# Designing an antibody Fv against a bacterial glyoxalase

The target, a bacterial glyoxalase: MKIDHIAMYVNDLDAAKGFFTTYFGAQPGELYHNRKTGFRSYFLRFSDGARLELMQKPGTADAGKPPARTGYIHLALSVGSAEAVDALTARLRGDGYKVLSGPRTTGDGYYESCVLGIEGNQVEITV

The starting Fv, numbered sequentially along its heavy (H:) and light (L:) chains: VH: QITLKESGPTLVKPTQTLTLTCTFSGFSLSESRIIASWIRQPPGKALEWLASIFSDDTKRYNPSLKSRLTVTKDTSKNQVVLTMTNMDPVDTATYYCARIQARQGYYWGQGTLVTVSS VL: DIQMTQSPSSLSTSVGDRVTITCRASQDDNPYPAWYQQKPGKAPKLLIYDTSNLQSGVASRFSGSGSGTDFTFTISSLQPEDVATYFCQQDYGGIWTFGQGTKLEIK

The two are predicted to dock like this:
């Protein structure tokens, strides 16, 4: 058993696609568009593992994203090395994304940072 | 049972190079997401971090000692090795190795006292 | 780069008393300090990680809190076995920094 994909609704589908392709090397598939409902999506592939589905649909509510809420809270992406964690975190910070924590070693032994990514969604960058 | 054991000389003369080996039992250094670290403590004084090596072979060194330190790992022997050049009597300390495993926290060796004197 | 300044350097108090030890980071890079207990001749023992999280197997009388640059370690009711030296520790960019230590004794 494995995770096939994880999905998220976004307000700006192309900007969200651009975020993951630019910073995480995601490879987008073709746009899916259901013309009756207005639903649109991309599946994003990474080098390995589960895909990320980005979705946009008219009428989707954009509730606040407090840090301590129930539900899926972040997407964690392995970038291969501690040096890559440092470099990507610095790049995101320099491009205006807020770094919530790190890079650092967490109490359970992960070297990572946590960044507010596209539309205020948390992304953990780990080894 | 995960255990760490420091080994190496207990007496070193000034200017010599210290080489310490940390041997791991109960798990393999080839596992992902490990961090192995060296920390020392002079008698009666505070802990001082020296170096860390990550599973991806990235290394971090105490900036004040960086020119004197080298940390390496040998996954075939399940060992992490610290080398410290130009030893001085002020480097007399108990030297600990430690490792970090995801979701298991920190494990420390028993430490080995290294005395630097003529 | 980051310094951890710990106070007091020593503390003598009675069994049952509340103990407070503080640690200040030289920079506010959103620190998540850890707290260690060390008894003579022994390796340090991790008590608190990520500011306030109690390590598995550690008594609930130990706690940590704080934000910004100021962090506090508390023993709610001191026990005889808590005589030890206590250290705070920070990891920033994979560089570890320890506080100077607080020696805790019982009157």
């Amino acid at each position: 058993m494995k995770i096939d994909h994880i999905a998220m609704y976004v307000n700006d589908l192309d900007a969200a696609k651009g975020f993951f392709t630019t910073y995480f090397g995601a490879q987008p598939g073709e746009l899916y568009h259901n013309r009756k409902t207005g639903f649109r999506s991309y599946f994003l592939r990474f080098s390995d593992g589960a895909r990320l589905e980005l979705m946009q649909k008219p009428g989707t509510a954009d509730a606040g994203k407090p840090p301590a809420r129930t539900g899926y809270i972040h997407l964690a992406l392995s970038v291969g090395s501690a040096e890559a964690v440092d470099a990507l975190t610095a790049r995101l910070r320099g491009d205006g994304y807020k770094v919530l924590s790190g890079p650092r070693t967490t109490g359970d032994g992960y070297y990572e940072s946590c960044v507010l990514g596209i539309e205020g969604n948390q992304v953990e960058i780990t080894v | 049972q995960i255990t760490l054991k420091e080994s190496g000389p207990t007496l070193v003369k000034p200017t010599q190079t210290l080489t310490l080996t940390c041997t791991f039992s109960g798990f393999s250094l080839s596992e992902s997401r490990i961090i192995a670290s060296w920390i020392r403590q002079p008698p009666g004084k505070a802990l001082e971090w020296l170096a860390s090596i990550f599973s991806d072979d990235t290394k971090r060194y105490n900036p004040s000692l960086k020119s004197r330190l080298t940390v390496t790992k040998d996954t075939s022997k399940n060992q992490v090795v610290l080398t410290m050049t130009n030893m001085d009597p002020v480097d007399t300390a108990t030297y600990y190795c430690a490792r970090i495993q995801a979701r298991q926290g920190y494990y420390w060796g028993q430490g080995t006292l290294v005395t630097v004197s003529s | 780069d980051i310094q951890m300044t710990q106070s007091p350097s020593s503390l003598s108090t009675s069994v049952g008393d509340r103990v407070t030890i503080t640690c200040r980071a030289s920079q506010d890079d959103n620190p998540y300090p850890a707290w260690y207990q060390q008894k003579p001749g022994k390796a340090p023992k991790l008590l608190i990680y990520d500011t306030s999280n109690l390590q598995s197997g550690v008594a609930s009388r130990f706690s940590g809190s704080g934000s910004g640059t100021d962090f506090t370690f508390t023993i709610s009711s001191l026990q005889p076995e808590d005589v030890a030296t206590y250290f705070c520790q920070q990891d920033y960019g994979g560089i570890w920094t320890f506080g100077q230590g607080t020696k805790l004794e019982i009157k």

All structures and binding changes here are computed predictions, not laboratory measurements.

## CDR-L3 and the heavy-chain loops

L:G93Y replaces a CDR-L3 glycine whose backbone hydrogen-bonds to target Y111 and the backbone of target P103. Would this design bind less well than the starting Fv, our initial template?

Prediction: No, it would bind better, and it becomes the template. L:Y93 keeps the bond to P103 and, although the Y111 bond drops out here, rests against target D86 and P103. The ring probably helps by covering surface that glycine cannot reach.

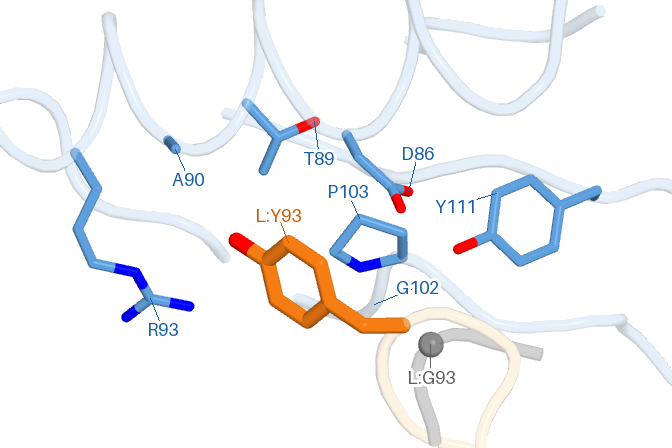
L:G93Y near target D86, P103 and Y111, with the old residue gray, the new one orange and target residues blue. In every panel, a dashed line is a polar contact in that particular model; only those that persist from model to model count as bonds in the text.

H:T58N/H:I100L changes a CDR-H2 threonine lying against target A82 and E83, and a CDR-H3 isoleucine touching target T105 and G109. Should this design be considered a downgrade from the template?

Prediction: Yes, a large one, and neither substitution is kept. The Fv cannot be placed reliably on the target, so its new contacts are unknown. Either substitution, or both, could be responsible.

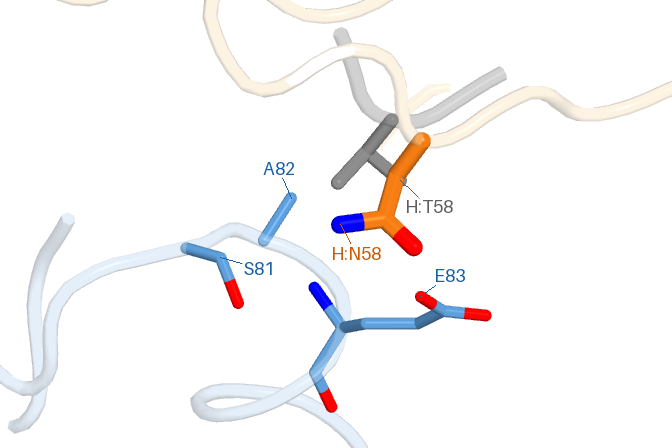
H:T58N, overlaid on the template's pose, near target S81, A82 and E83.

H:I100N puts a polar amide in place of the same isoleucine against target T105 and G109. Might this design be expected to bind more poorly?

Prediction: Yes, far poorer binding is expected, so H:I100 stays. No dependable pose emerges. A plausible inference is that this spot favors isoleucine's nonpolar surface, since burying an amide is costly without hydrogen-bond partners.

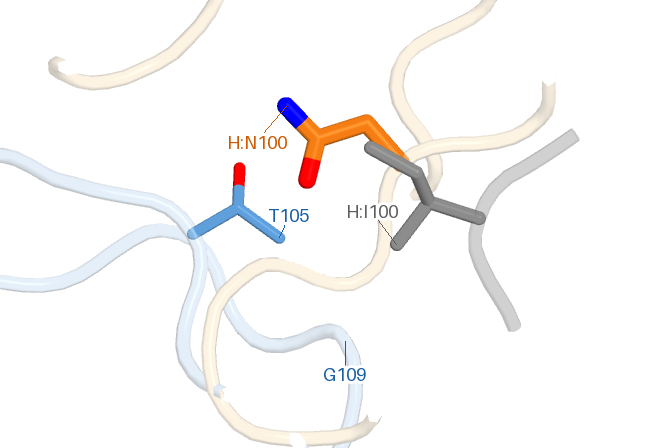
H:I100N, overlaid on the template's pose, beside target T105 and G109.

H:I35V/L:Y93G shortens a CDR-H1 isoleucine touching target T105 and returns the tyrosine on target D86 and P103 to glycine. How does this change binding?

Prediction: It sharply erodes modelled binding, and the template stands. The Fv's placement becomes uncertain. Losing the tyrosine probably contributes, given the earlier comparison with glycine, but the valine's share cannot be separated out.

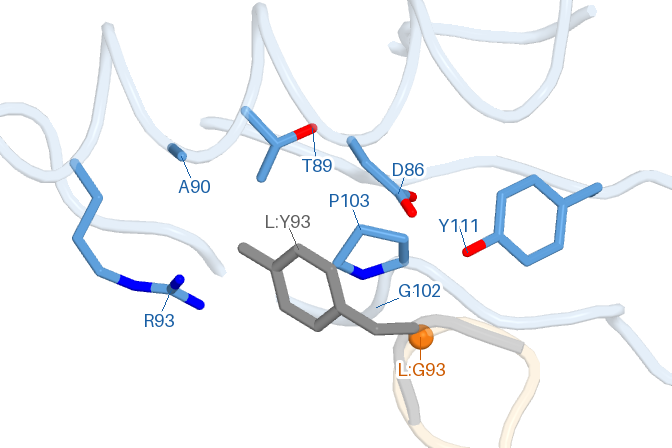
L:Y93G near target D86, P103 and Y111.

L:Y93H puts a smaller, more polar ring where tyrosine meets target D86 and P103. Would this design bind less well than the template?

Prediction: Yes, less well, and L:Y93 is retained. The modelled complex is too uncertain to show new contacts, but the result suggests that an aromatic ring alone is not enough. Tyrosine's size and reach may matter.

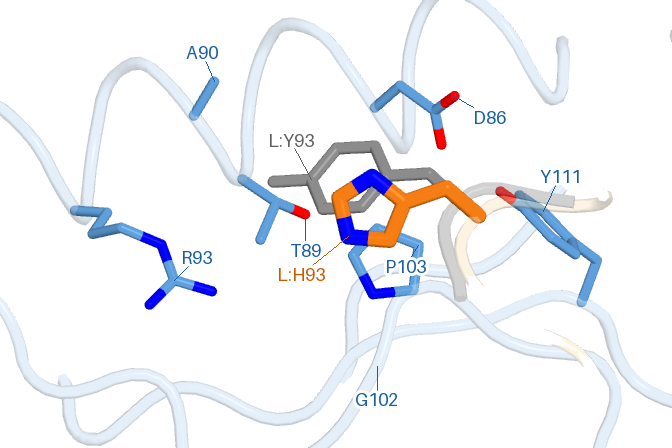
L:Y93H near target D86, P103 and Y111.

## CDR-H2 and the target helix

H:R60K exchanges the arginine that forms a salt bridge with target D86 for lysine. Should this count as a downgrade?

Prediction: No, an upgrade, and it joins the template. H:K60 keeps the salt bridge. Elsewhere, H:T58 gains a hydrogen bond to the backbone of target E83, while L:Y92 loses contact with target G102. Lysine's smaller charged tip may let CDR-H2 settle more comfortably against the helix.

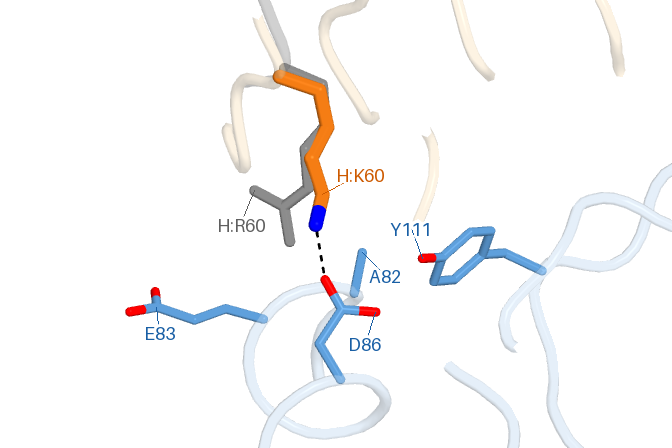
H:R60K near target A82, E83, D86 and Y111.

## The CDR3 loops and the CDR-L2 region

L:D91I/L:Y92H changes neighbors in CDR-L3. The aspartate touches target R104 and hydrogen-bonds to the backbone and side chain of target T105, while the tyrosine hydrogen-bonds to target R93. Might this design bind more poorly?

Prediction: Yes, much poorer binding is expected, and the pair is dropped. There is no trustworthy pose to inspect. Isoleucine's side chain cannot reproduce the aspartate's hydrogen bonds, a likely cost, although the histidine may also contribute.

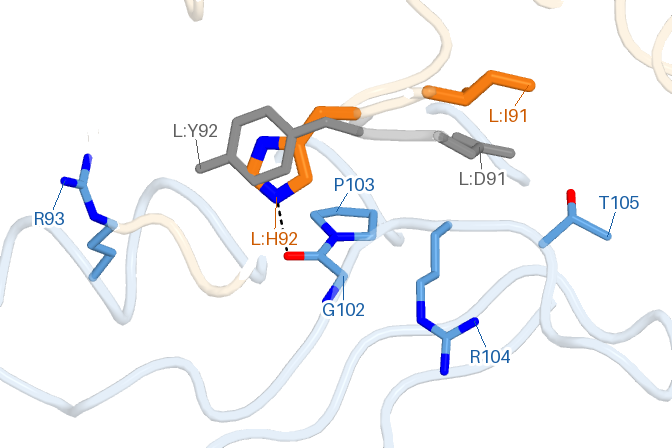
L:D91I/L:Y92H near target R93, R104 and T105.

H:Q101K/L:Q55R makes two glutamines positively charged. The first, in CDR-H3, only grazes target D108 and G109, and the second, in CDR-L2, has no lasting target contact. What does this do to binding?

Prediction: It boosts computed binding, and both substitutions are carried forward. Neither new side chain engages the target more than before, though H:R33 gains a hydrogen bond to the backbone of target V127. Longer-range attraction to acidic residues such as target D108 is possible, but the local contacts do not explain the gain, and neither substitution can be credited alone.

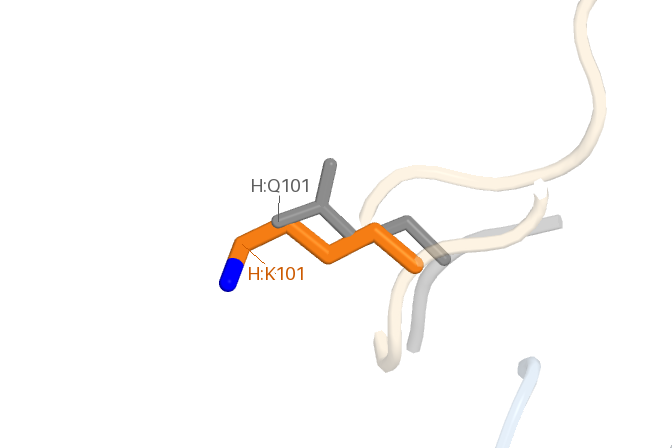
H:Q101K, with no target residue close enough to be drawn.

L:Y93R puts a flexible, positive side chain in place of the ring against target D86 and P103. Would this design bind less well than the template?

Prediction: Yes, less well, so the tyrosine stays. L:R93 still touches target P103, and its backbone hydrogen-bonds to P103 and Y111. However, it neither rests against target D86 nor forms a salt bridge with it, and H:Y106 loses its hydrogen bond to the backbone of target T106. Ring packing seems to matter more here than complementary charge.

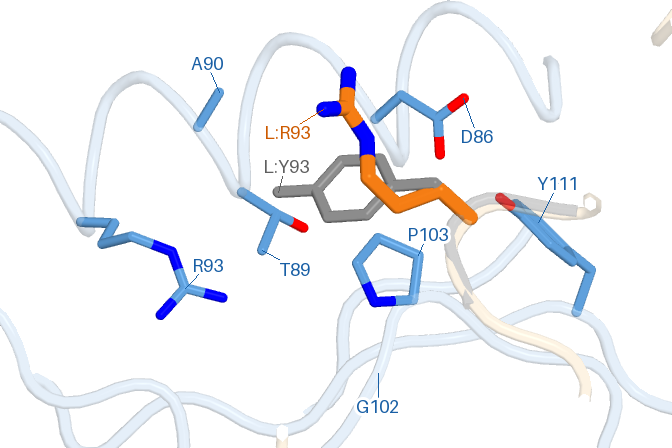
L:Y93R near target D86, P103 and Y111.

L:Y49T replaces a framework tyrosine lying against target G107 with the smaller threonine. Should this design be regarded as a step down?

Prediction: No, a step up, and it becomes the template. L:T49 still touches G107, so the contacts offer no clear explanation. A compact side chain may simply fit more easily beside this target loop.

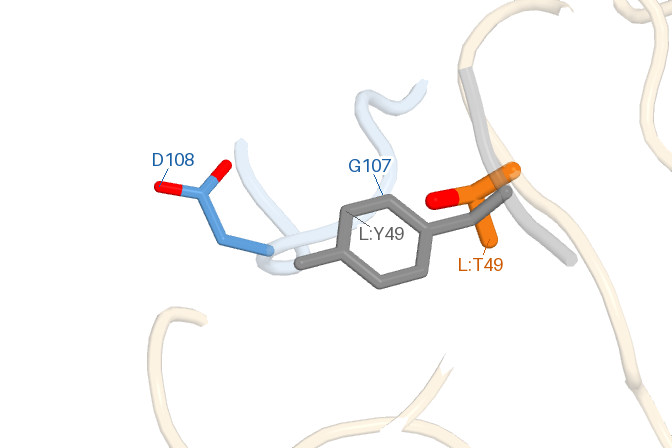
L:Y49T beside target G107 and D108.

## Around target T105

L:D91Y puts an aromatic ring where aspartate touches target R104 and hydrogen-bonds to target T105. Might poorer binding be expected?

Prediction: Yes, binding should be far poorer, and L:D91 remains. The model finds no convincing arrangement for the complex. Tyrosine is probably too bulky to reproduce the bonding to T105, and it removes a negative charge beside R104.

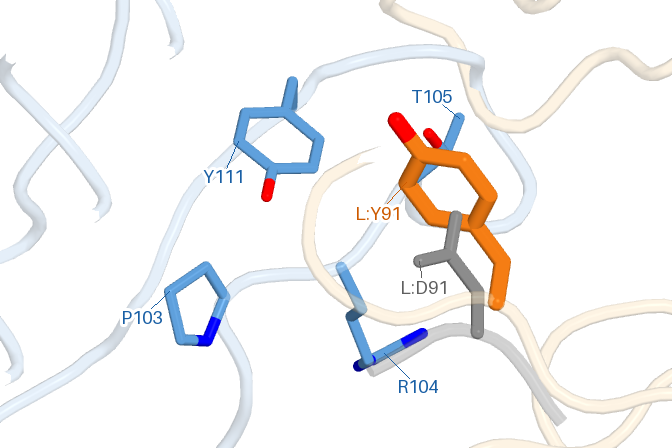
L:D91Y, overlaid on the template's pose, near target P103, R104 and T105.

L:D91E lengthens the same acidic side chain at target R104 and T105 by one carbon. How is binding affected?

Prediction: Modelled binding stays about as it is, and the template keeps aspartate. L:E91 preserves the hydrogen bonds to T105 and lies against both R104 and T105. L:Y92 regains contact with target G102, but the salt bridge from H:R103 to target D108 disappears, as do hydrogen bonds from H:R33 to target T126 and from the L:Y93 backbone to target Y111. The longer acid appears to do the same local job with no net benefit.

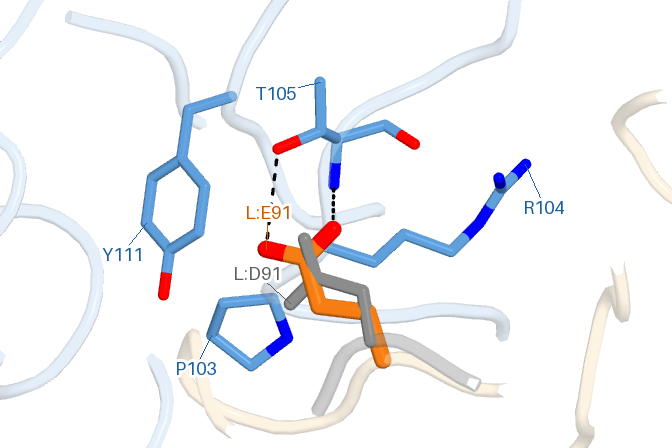
L:D91E near target R104, T105 and Y111.

L:D91N/L:Y93H neutralizes the aspartate at target R104 and T105 and replaces the tyrosine that contacts target D86, P103 and Y111. Would this design bind less well than the template?

Prediction: Yes, far less well, and neither substitution is adopted. L:N91 touches R104 and T105 and bonds to the T105 backbone, but no longer to its side chain. L:H93 keeps only the interactions with P103. L:Y92 picks up contact with target G102, while H:R33 loses its hydrogen bond to target T126 and L:N30 its bond to the backbone of target V99. Histidine alone is unfavorable in an earlier template, so the drop cannot be assigned simply to the missing charge.

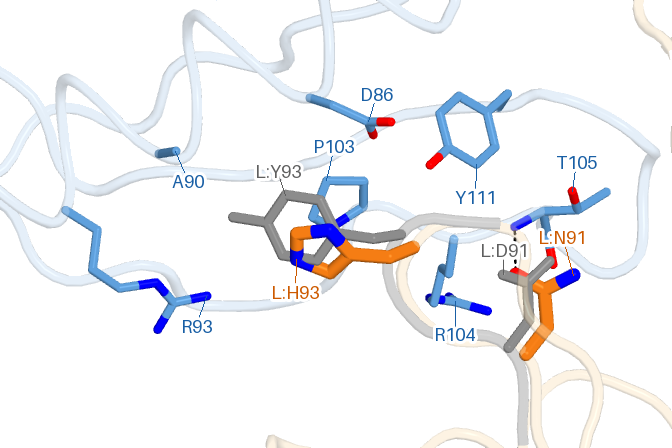
L:D91N/L:Y93H near target D86, P103, R104 and T105.

H:I35Y replaces the CDR-H1 isoleucine against target T105 with a larger, aromatic residue. Should this design be considered a downgrade?

Prediction: Yes, a severe one, and H:I35 is kept. The pose is too doubtful for its contacts to be read. The ring may overcrowd the space beside T105, though the design containing valine gives no sign that smaller is better.

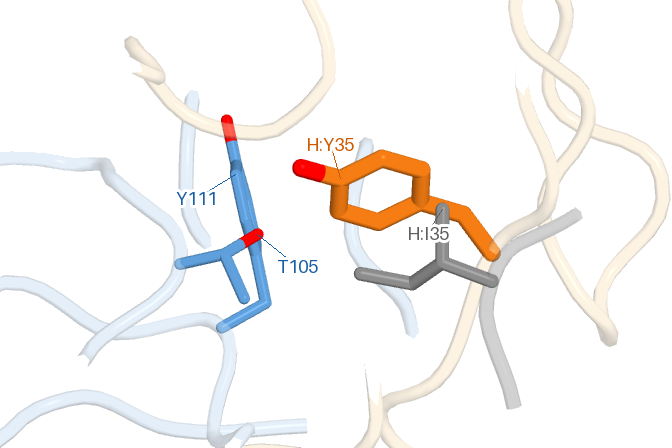
H:I35Y, overlaid on the template's pose, near target T105 and Y111.

## The whole interface

The best design carries H:R60K/H:Q101K/L:Y49T/L:Q55R/L:G93Y. It is predicted to bind far better than the starting Fv, and its interface is modelled with confidence.

Its sequence: VH: QITLKESGPTLVKPTQTLTLTCTFSGFSLSESRIIASWIRQPPGKALEWLASIFSDDTKKYNPSLKSRLTVTKDTSKNQVVLTMTNMDPVDTATYYCARIKARQGYYWGQGTLVTVSS VL: DIQMTQSPSSLSTSVGDRVTITCRASQDDNPYPAWYQQKPGKAPKLLITDTSNLRSGVASRFSGSGSGTDFTFTISSLQPEDVATYFCQQDYYGIWTFGQGTKLEIK

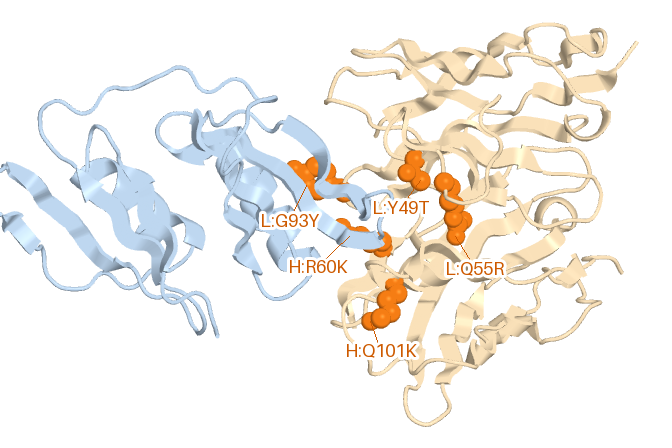
The final complex, with the target pale blue, the Fv pale orange and side chains that differ from the start as orange spheres.

## What this target wants from a binder

The predictions favor a close fit along target P103 to Y111. At L:91 they favor an acid that hydrogen-bonds to target T105, with aspartate and glutamate about equal. At L:93 they favor tyrosine, which spans target P103 and D86, over glycine, histidine or arginine. Isoleucine remains the best-supported choice at H:35 and H:100, near target T105 and G109.

On the target helix, D86 pairs with a positive residue at H:60, preferably lysine. Threonine is favored over tyrosine at L:49, beside target G107. H:K101 and L:R55 are favored as a pair, despite little direct contact.

Other modelled contacts are untested by substitution. These include salt bridges from L:D50 to target R104, L:D29 to target R93 and H:R103 to target D108, the packing of H:F54 against target A82 and Y111, and hydrogen bonds from H:R33 to target S78, T126 and V127.

The clearest things to avoid, according to the predictions, all lie around target T105: a bulky tyrosine at L:91 or H:35, and a polar asparagine at H:100.